The target is a bacterial protein containing a DUF2147 domain, and the binder is a 64-residue helical miniprotein.

Target sequence: MKKINFYWIFIIIISESIFASEATLLGYWLTSESIVQIKHCENELCAQIEYIFVKEGVDPKSILDSNNTNPELQSRSLIGINLFEGFKKDIDVNKSIKGGRIYSPKEGKFFKAKLSLLKNGDLKVEGCVLFICDGEEWKPLIVTINPDGSHTAVLKNATE

Starting binder: DKDEVLDKIFKYLRKKFKEKYGGRNPSKKKKLERKLKELREKEDEISEDELPSSLDNLADLMVR

Folding the sequences together gives this model.
């Protein structure tokens, strides 16, 4: 008497390091004066200003790119501009990320950029000249849309 | 010779700092001086030709 048992072999191949590299940077980030969304823009990474913290009675869209060294861009709102240039999708988040530029609205110009994902989940965003760098740490946010259509943003790494 | 170029650059950057802050803001002054020290410590990694062309960008980065 012959019994033929067929069993299903499920092979799950996980290539975590490749899929997780630039996806870790995607999402919303709290800066000192704004909320920025890092997302894909064609073949590059971009960082769009989504919100600017302003005093009561001021419209955030009224904050202009007035320091821009190109006069044709000085009348644009800071809301919606892209702070990143030249960061291709092929990013290894386990290393310092170089090769792109970051726009500083305060100086109205681009600087060579260095991005560093810190162990606590913050993104250190720096502009550099020669070997001298300066910048700030962006804190990751979780953004939800409330039932009334408003947005709630909370710190992703609010531990203690 | 590179030391002489750096001395002139440091004098310029300190002048820009004084123009912006008027001798006030000790925490930013301390940050500036630390960056100037770093620049001198790494001078062997910088070509002498790069220093003058980077001056305005250095001022914008270091004196803000």

The target site combines a hydrophobic stretch, Val129, Leu130, Phe131 and Ile132, with the charged residues Lys106, Glu107, Lys109 and Asp134. Leu130 and Phe131 lie in a loop between strands. The binder meets this surface mainly with its second and third helices and the loop joining them.

All structures and outcomes here come from computation, and none has been checked by experiment. Each candidate is built from the current lead, initially the starting binder, and compared with it.

## Candidate 1: Lys42 and Asn57

The binder takes two mutations, Lys42 to Pro and Asn57 to Ala. Lys42, in the second helix, grazes the target's Phe131; Asn57, in the third, hydrogen-bonds to target Lys109 and rests against Val129.

Predicted affinity falls sharply, and both are discarded. No reliable binding arrangement emerges. Proline may disrupt the helix, and alanine cannot make the side-chain hydrogen bond, but their effects cannot be separated.

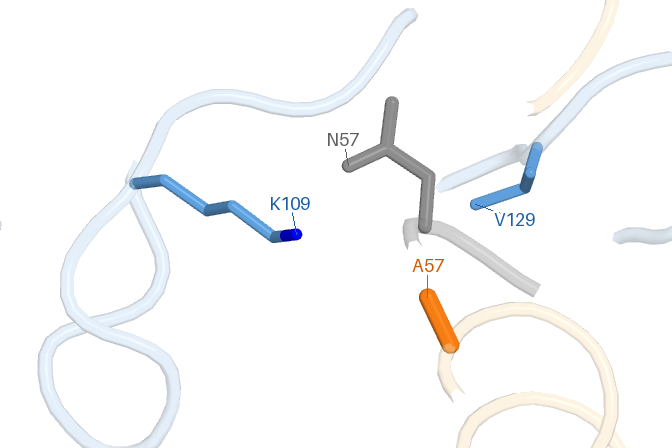
Asn57 to Ala beside target Lys109 and Val129, with the old side chain gray, the new one orange and target residues blue. Each close-up shows one of several predicted models, with close polar atoms joined by dashes; the text follows the consensus of the predictions, so the two can differ.

## Candidate 2: Ile46

Ile46, in the binder's connecting loop, lies against the target's Leu130 and Phe131. It is mutated to Val.

The modelled interaction gets much weaker, so the current lead stands. The binder has no dependable placement on the target. Valine is one carbon smaller, a loss this particular design may be unable to absorb.

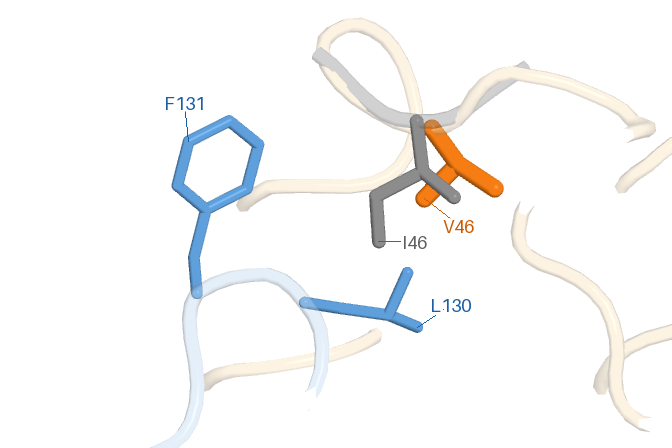
Ile46 to Val, overlaid on the earlier design's pose, with target Leu130 and Phe131.

## Candidate 3: Lys35

Lys35 to Ile changes a second-helix residue that touches the target's Ile132 and hydrogen-bonds to the backbone of Cys133.

The mutation is computed to be unfavorable and is dropped. The docking becomes uncertain. Isoleucine is hydrophobic but has no side-chain donor, so losing the hydrogen bond is a plausible cause.

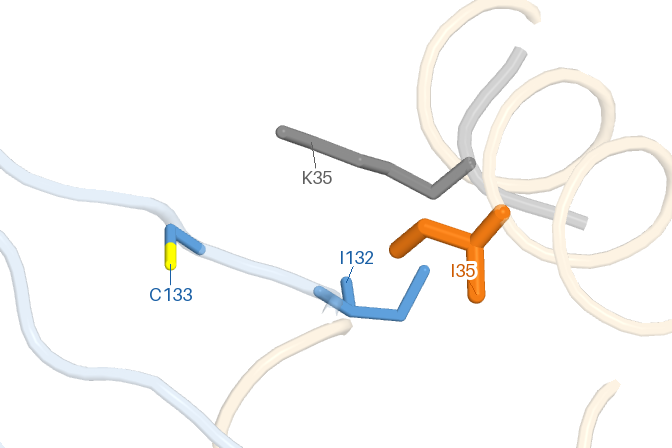
Lys35 to Ile near target Ile132 and Cys133.

## Candidate 4: Glu50

Glu50, in the binder's third helix, leans on the target's Leu130. The mutation Glu50 to Arg reverses its charge.

Predicted affinity falls, and glutamate stays. With no trustworthy model of the complex, the cause is unclear; glutamate's size and shape may simply suit the space beside Leu130.

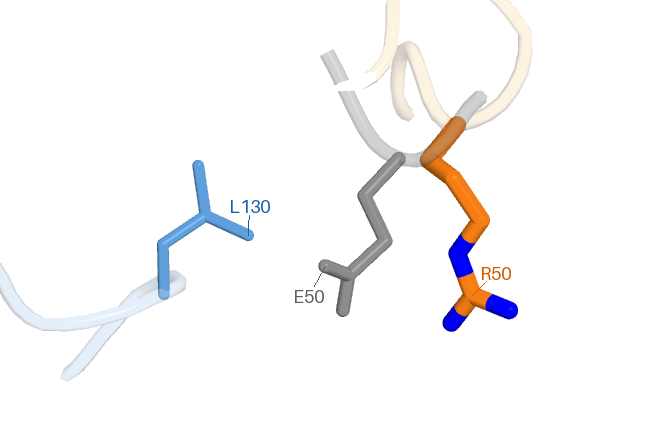
Glu50 to Arg, superimposed on the earlier design's pose, beside target Leu130.

## Candidate 5: Leu51

Leu51 to Ile alters a third-helix residue that only brushes the target's Leu130.

This is computed to be highly unfavorable and is not kept. No convincing bound arrangement appears, and so faint a contact hardly explains why. Isoleucine branches next to the backbone, which may disturb the binder's own helix packing.

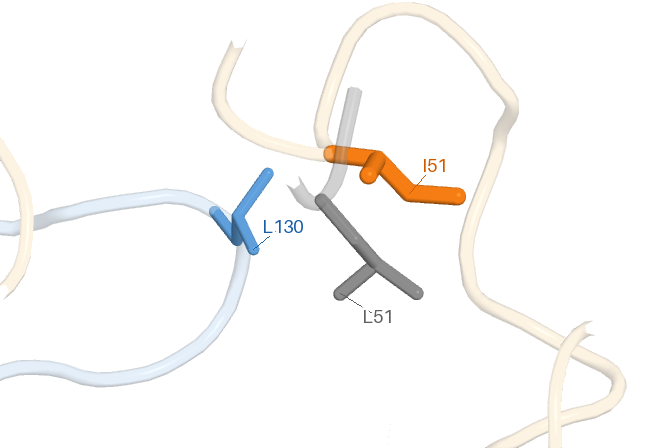
Leu51 to Ile, laid onto the earlier design's pose, with target Leu130.

## Candidate 6: Leu39 and Ile46

Leu39 to Ile is paired with Ile46 to Val. Leu39, in the second helix, contacts the target's Ile132, while Ile46 touches Leu130 and Phe131.

The modelled interaction becomes far weaker, leaving the current lead in place. The binder's position is again unresolved. Val46 alone already carries a large penalty in this design, so little can be inferred about Ile39.

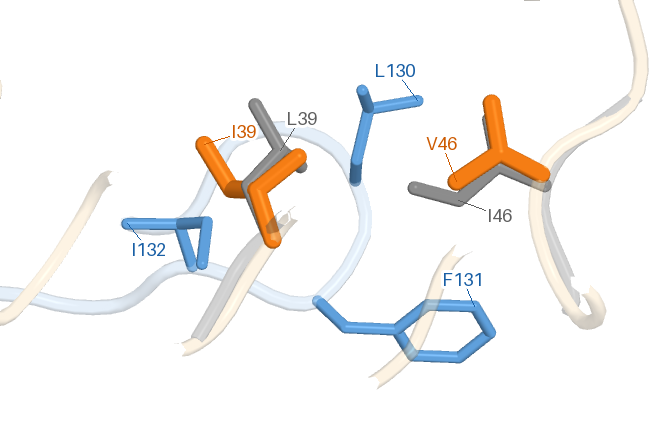
Leu39 to Ile and Ile46 to Val, overlaid on the earlier design's pose, with target Leu130, Phe131 and Ile132.

## Candidate 7: Glu50 and Asn57

The third helix receives Glu50 to Asp and Asn57 to Leu. Glu50 touches the target's Leu130, and Asn57 contacts Val129 while hydrogen-bonding to Lys109.

Predicted affinity falls steeply, and neither is retained. The complex cannot be modelled with confidence. The shorter aspartate may miss Leu130, and leucine offers Lys109 no polar partner; either could be responsible.

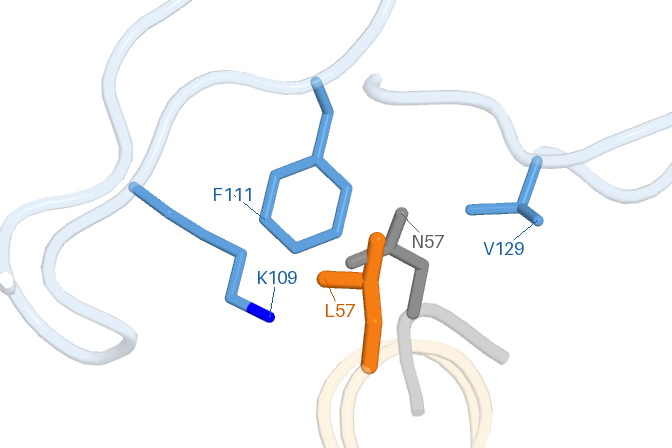
Asn57 to Leu, placed on the earlier design's pose, among target Lys109, Phe111 and Val129.

## Candidate 8: Lys42

Lys42 to Arg preserves the positive charge of the second-helix residue that skims the target's Phe131.

The modelled interaction gets much stronger, and this becomes the current lead. Arg42 now sits against Phe131, probably because its broad, flat guanidinium group suits an aromatic ring. The binder's Glu38 and Leu39 also reach Phe131, and Leu61 gains target Cys133, although Leu58 loses target Leu130. The interface appears to close around the ring.

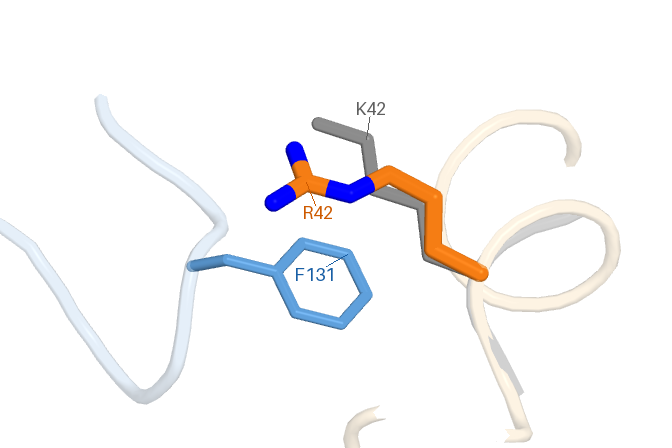
Lys42 to Arg beside target Phe131.

## Candidate 9: Asn57

Asn57 to Asp places a negative charge where the binder hydrogen-bonds to the target's Lys109 and touches Val129.

Predicted affinity rises, and Asp57 joins Arg42 in the current lead. The hydrogen bond becomes a salt bridge, while the Val129 contact survives. Aspartate is almost the same shape as asparagine, so it likely adds attraction without demanding extra room.

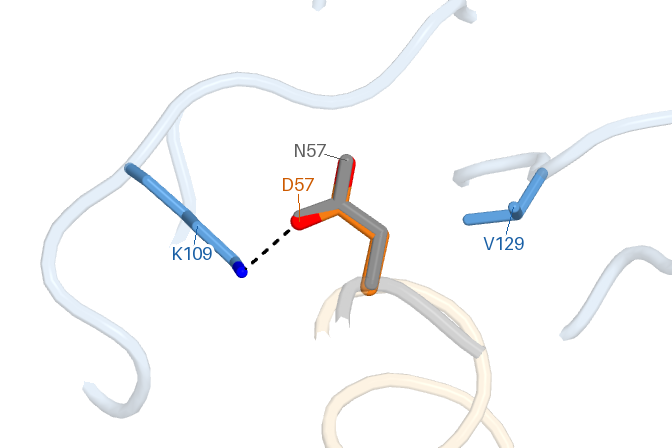
Asn57 to Asp with target Lys109 and Val129.

## Candidate 10: Leu39 and Ser54

Leu39 to Ile comes with Ser54 to Ala. Leu39 now touches the target's Phe131 and Ile132; Ser54, in the third helix, meets Leu130.

The pair is computed to be unfavorable and is set aside. Both new residues keep those contacts, but the binder's Arg64 loses its salt bridge to target Glu107. A subtle shift of the binder is possible, though the local contacts reveal no cause.

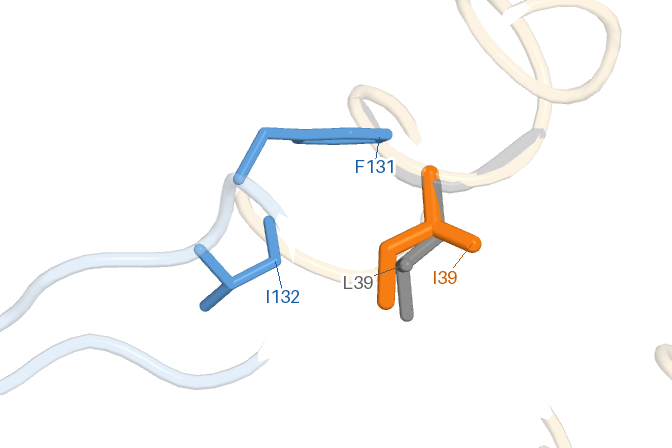
Leu39 to Ile next to target Phe131 and Ile132.

## Candidate 11: Leu39

Here Leu39 to Ile is made alone, at the binder position touching the target's Phe131 and Ile132.

Predicted affinity falls a long way, and leucine remains. Ile39 keeps Ile132 but loses Phe131. Since the preceding candidate retains both and still suffers, side-chain shape or helix preference may matter beyond that one contact. The milder loss there also suggests that Ala54 partly compensates.

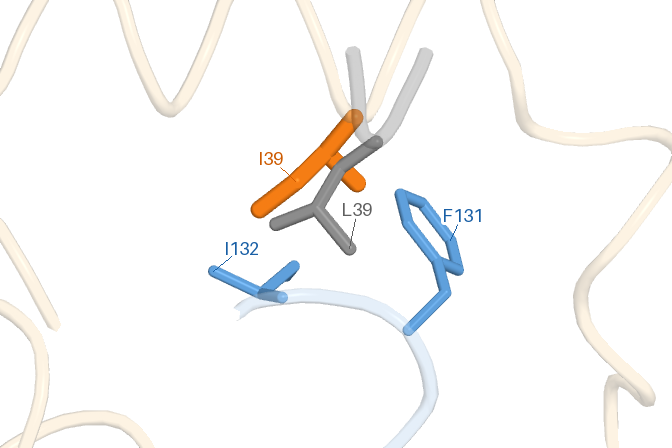
Leu39 to Ile with target Phe131 and Ile132.

## Candidate 12: Leu39 and Asp56

Asp56 to Pro accompanies Leu39 to Ile. Asp56, in the third helix, has only a glancing contact with the target's Lys109, while Leu39 lies against Phe131 and Ile132.

The modelled interaction is much weaker, and the current lead is unchanged. No credible bound structure results. Proline lacks the backbone hydrogen a helix needs and may add strain, but Ile39 alone is already very costly.

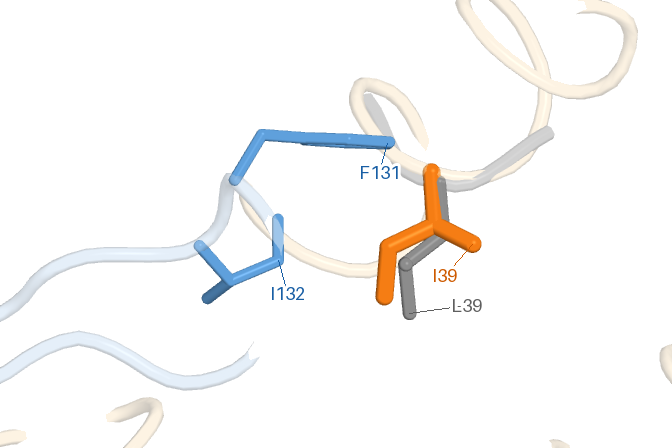
Leu39 to Ile, superimposed on the earlier design's pose, near target Phe131 and Ile132.

## Candidate 13: Lys31 and Asp60

The mutations are Lys31 to His and Asp60 to Asn. Lys31, in the second helix, forms a salt bridge with the target's Asp134. Asp60, in the third, forms one with Lys109 and also touches Glu107.

Together they are computed to be strongly unfavorable, and both are rejected. His31 touches and hydrogen-bonds to Asp134, while Asn60 keeps only Glu107. The binder's Glu38 also loses target Phe131, and Arg64 its bridge to Glu107. Giving up several charge pairs probably explains the decline, though neither mutation is tested alone.

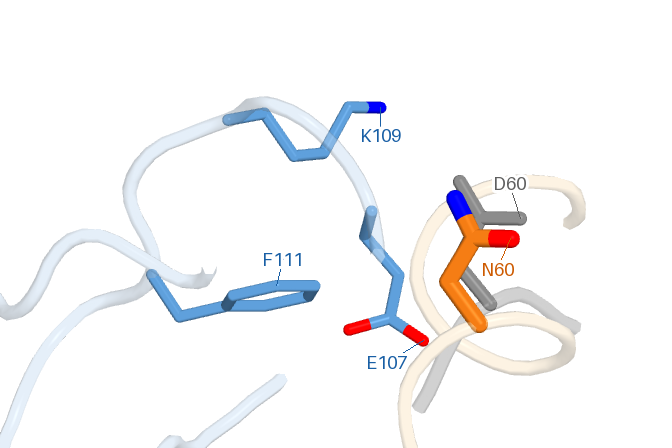
Asp60 to Asn among target Glu107, Lys109 and Phe111.

## Candidate 14: Asp60 and Arg64

Asp60 to Ser is combined with Arg64 to Lys. Asp60 touches the target's Glu107 and pairs with Lys109; Arg64, at the binder's C-terminus, pairs with Glu107.

Predicted affinity falls, so the original residues stay. Ser60 touches Glu107, Lys109 and Phe111, but its link to Lys109 is now a hydrogen bond. Lys64 bridges to target Asp134 instead of Glu107. The new contacts apparently do not replace the original charge pairs.

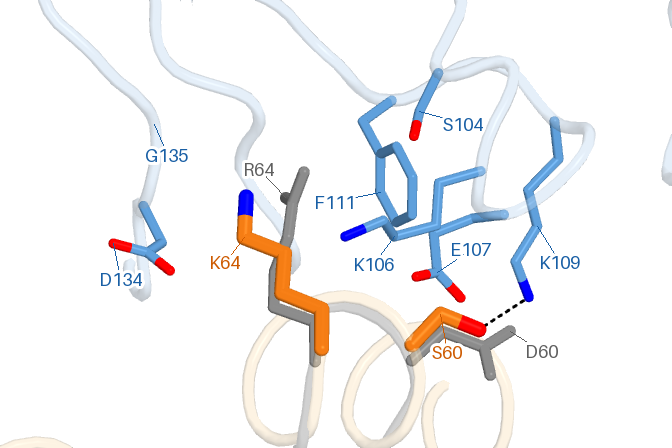
Asp60 to Ser and Arg64 to Lys, with nearby target residues including Glu107, Lys109, Phe111 and Asp134.

## Candidate 15: Ile46 and Ser54

Ile46 to Val is now paired with Ser54 to Ala. Both binder residues touch the target's Leu130, and Ile46 also meets Phe131.

The modelled interaction gets stronger, and both mutations enter the current lead. The contact partners are unchanged, so they do not explain the gain. Alanine favors helices and may suit a hydrophobic neighbor better than serine, but the credit cannot be divided. Val46, so costly in the starting binder, is evidently tolerated alongside Arg42, Ala54 and Asp57.

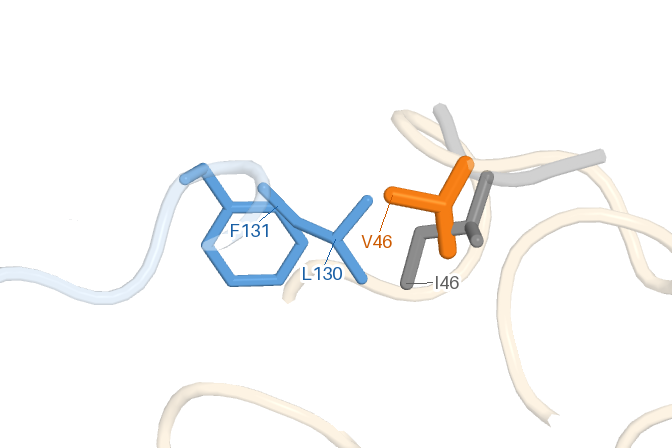
Ile46 to Val against target Leu130 and Phe131.

## Candidate 16: Leu39

Leu39 to Ile is made with Val46 and Ala54 in place. Leu39 still contacts the target's Phe131 and Ile132.

The mutation is computed to be unfavorable and is left behind. Ile39 keeps both partners, yet the binder's Leu58 loses target Ile132, and Arg64 its bridge to Glu107. Branching near the backbone may slightly alter how the helices sit on the target.

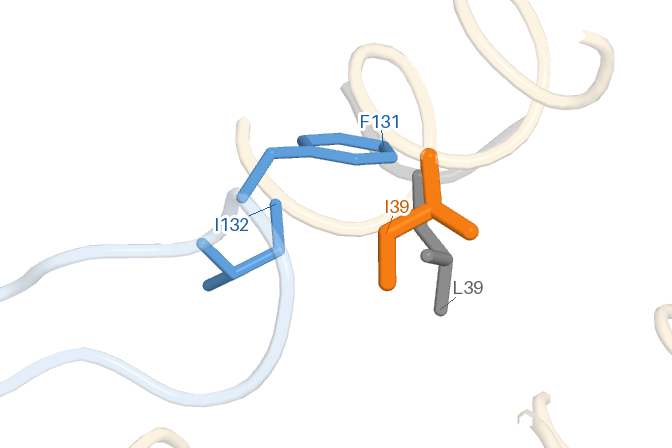
Leu39 to Ile beside target Phe131 and Ile132.

## Candidate 17: Leu61

Leu61 to Trp enlarges a third-helix residue nestled among the target's Phe111, Gly127, Cys128, Val129, Ile132, Cys133 and Asp134.

Predicted affinity falls greatly, and leucine is retained. Trp61 reaches target Glu107 and hydrogen-bonds to the Gly127 backbone, but loses Cys128, Ile132 and Cys133. The binder's Leu58 shifts from target Ile132 to Leu130. The rigid rings are probably too bulky for the space leucine fills.

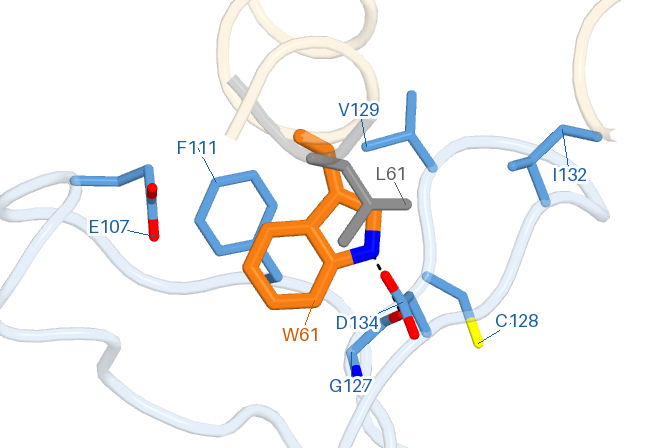
Leu61 to Trp with target Glu107, Phe111, Gly127, Cys128, Val129, Ile132 and Asp134.

## Candidate 18: Glu43

Glu43 to Gln removes a charge from a second-helix residue with no persistent target contact.

Predicted affinity is essentially unchanged, and the current lead stays. Gln43 likewise makes no lasting contact, which probably explains the indifference. The binder's Lys28 no longer sits near the like-charged target Lys106, with no evident benefit.

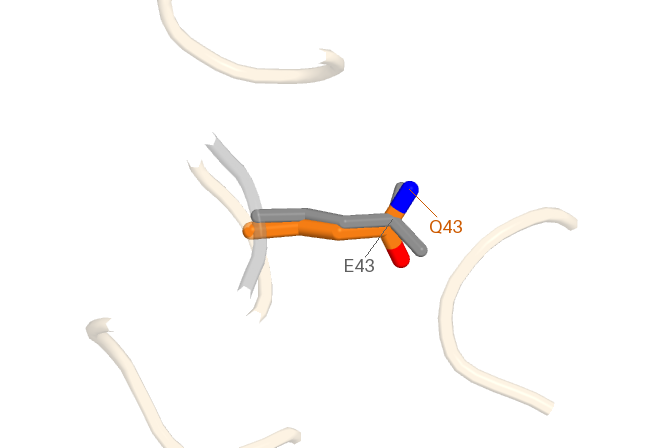
Glu43 to Gln, with no target residue close enough to be drawn.

## What this target wants from a binder

The best design is candidate 15, carrying Lys42 to Arg, Ile46 to Val, Ser54 to Ala and Asn57 to Asp. Its interface is modelled with confidence, and its predicted affinity is far above that of the starting binder.

Final binder: DKDEVLDKIFKYLRKKFKEKYGGRNPSKKKKLERKLKELREREDEVSEDELPSALDDLADLMVR

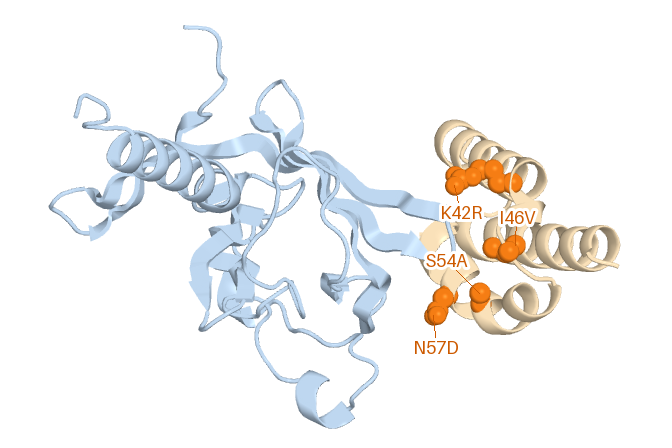
The whole final complex, with the target pale blue, the binder pale orange and side chains that differ from the start as orange spheres.

The predictions favor close packing around the target's hydrophobic stretch. Target Phe131 suits binder Arg42 supported by Leu39, while target Leu130 is met by Glu50 and the small, nonpolar Val46 and Ala54, a pair whose benefit is seen only in the later design. Binder Leu58 and Met62 cover target Ile132, and Leu61 fills the neighboring hollow.

Around that core, the models favor complementary charges: binder Asp57 and Asp60 facing target Lys109, Lys31 facing Asp134, and Arg64 reaching Glu107 and Asp134. Binder Lys35 supplies a hydrogen bond to the target's Cys133 backbone.

They argue against isoleucine at binder positions 35, 39 and 51, arginine at 50 and tryptophan at 61. Helical prolines and removal of the charge pairs also look unfavorable, although that evidence comes only from combined mutations.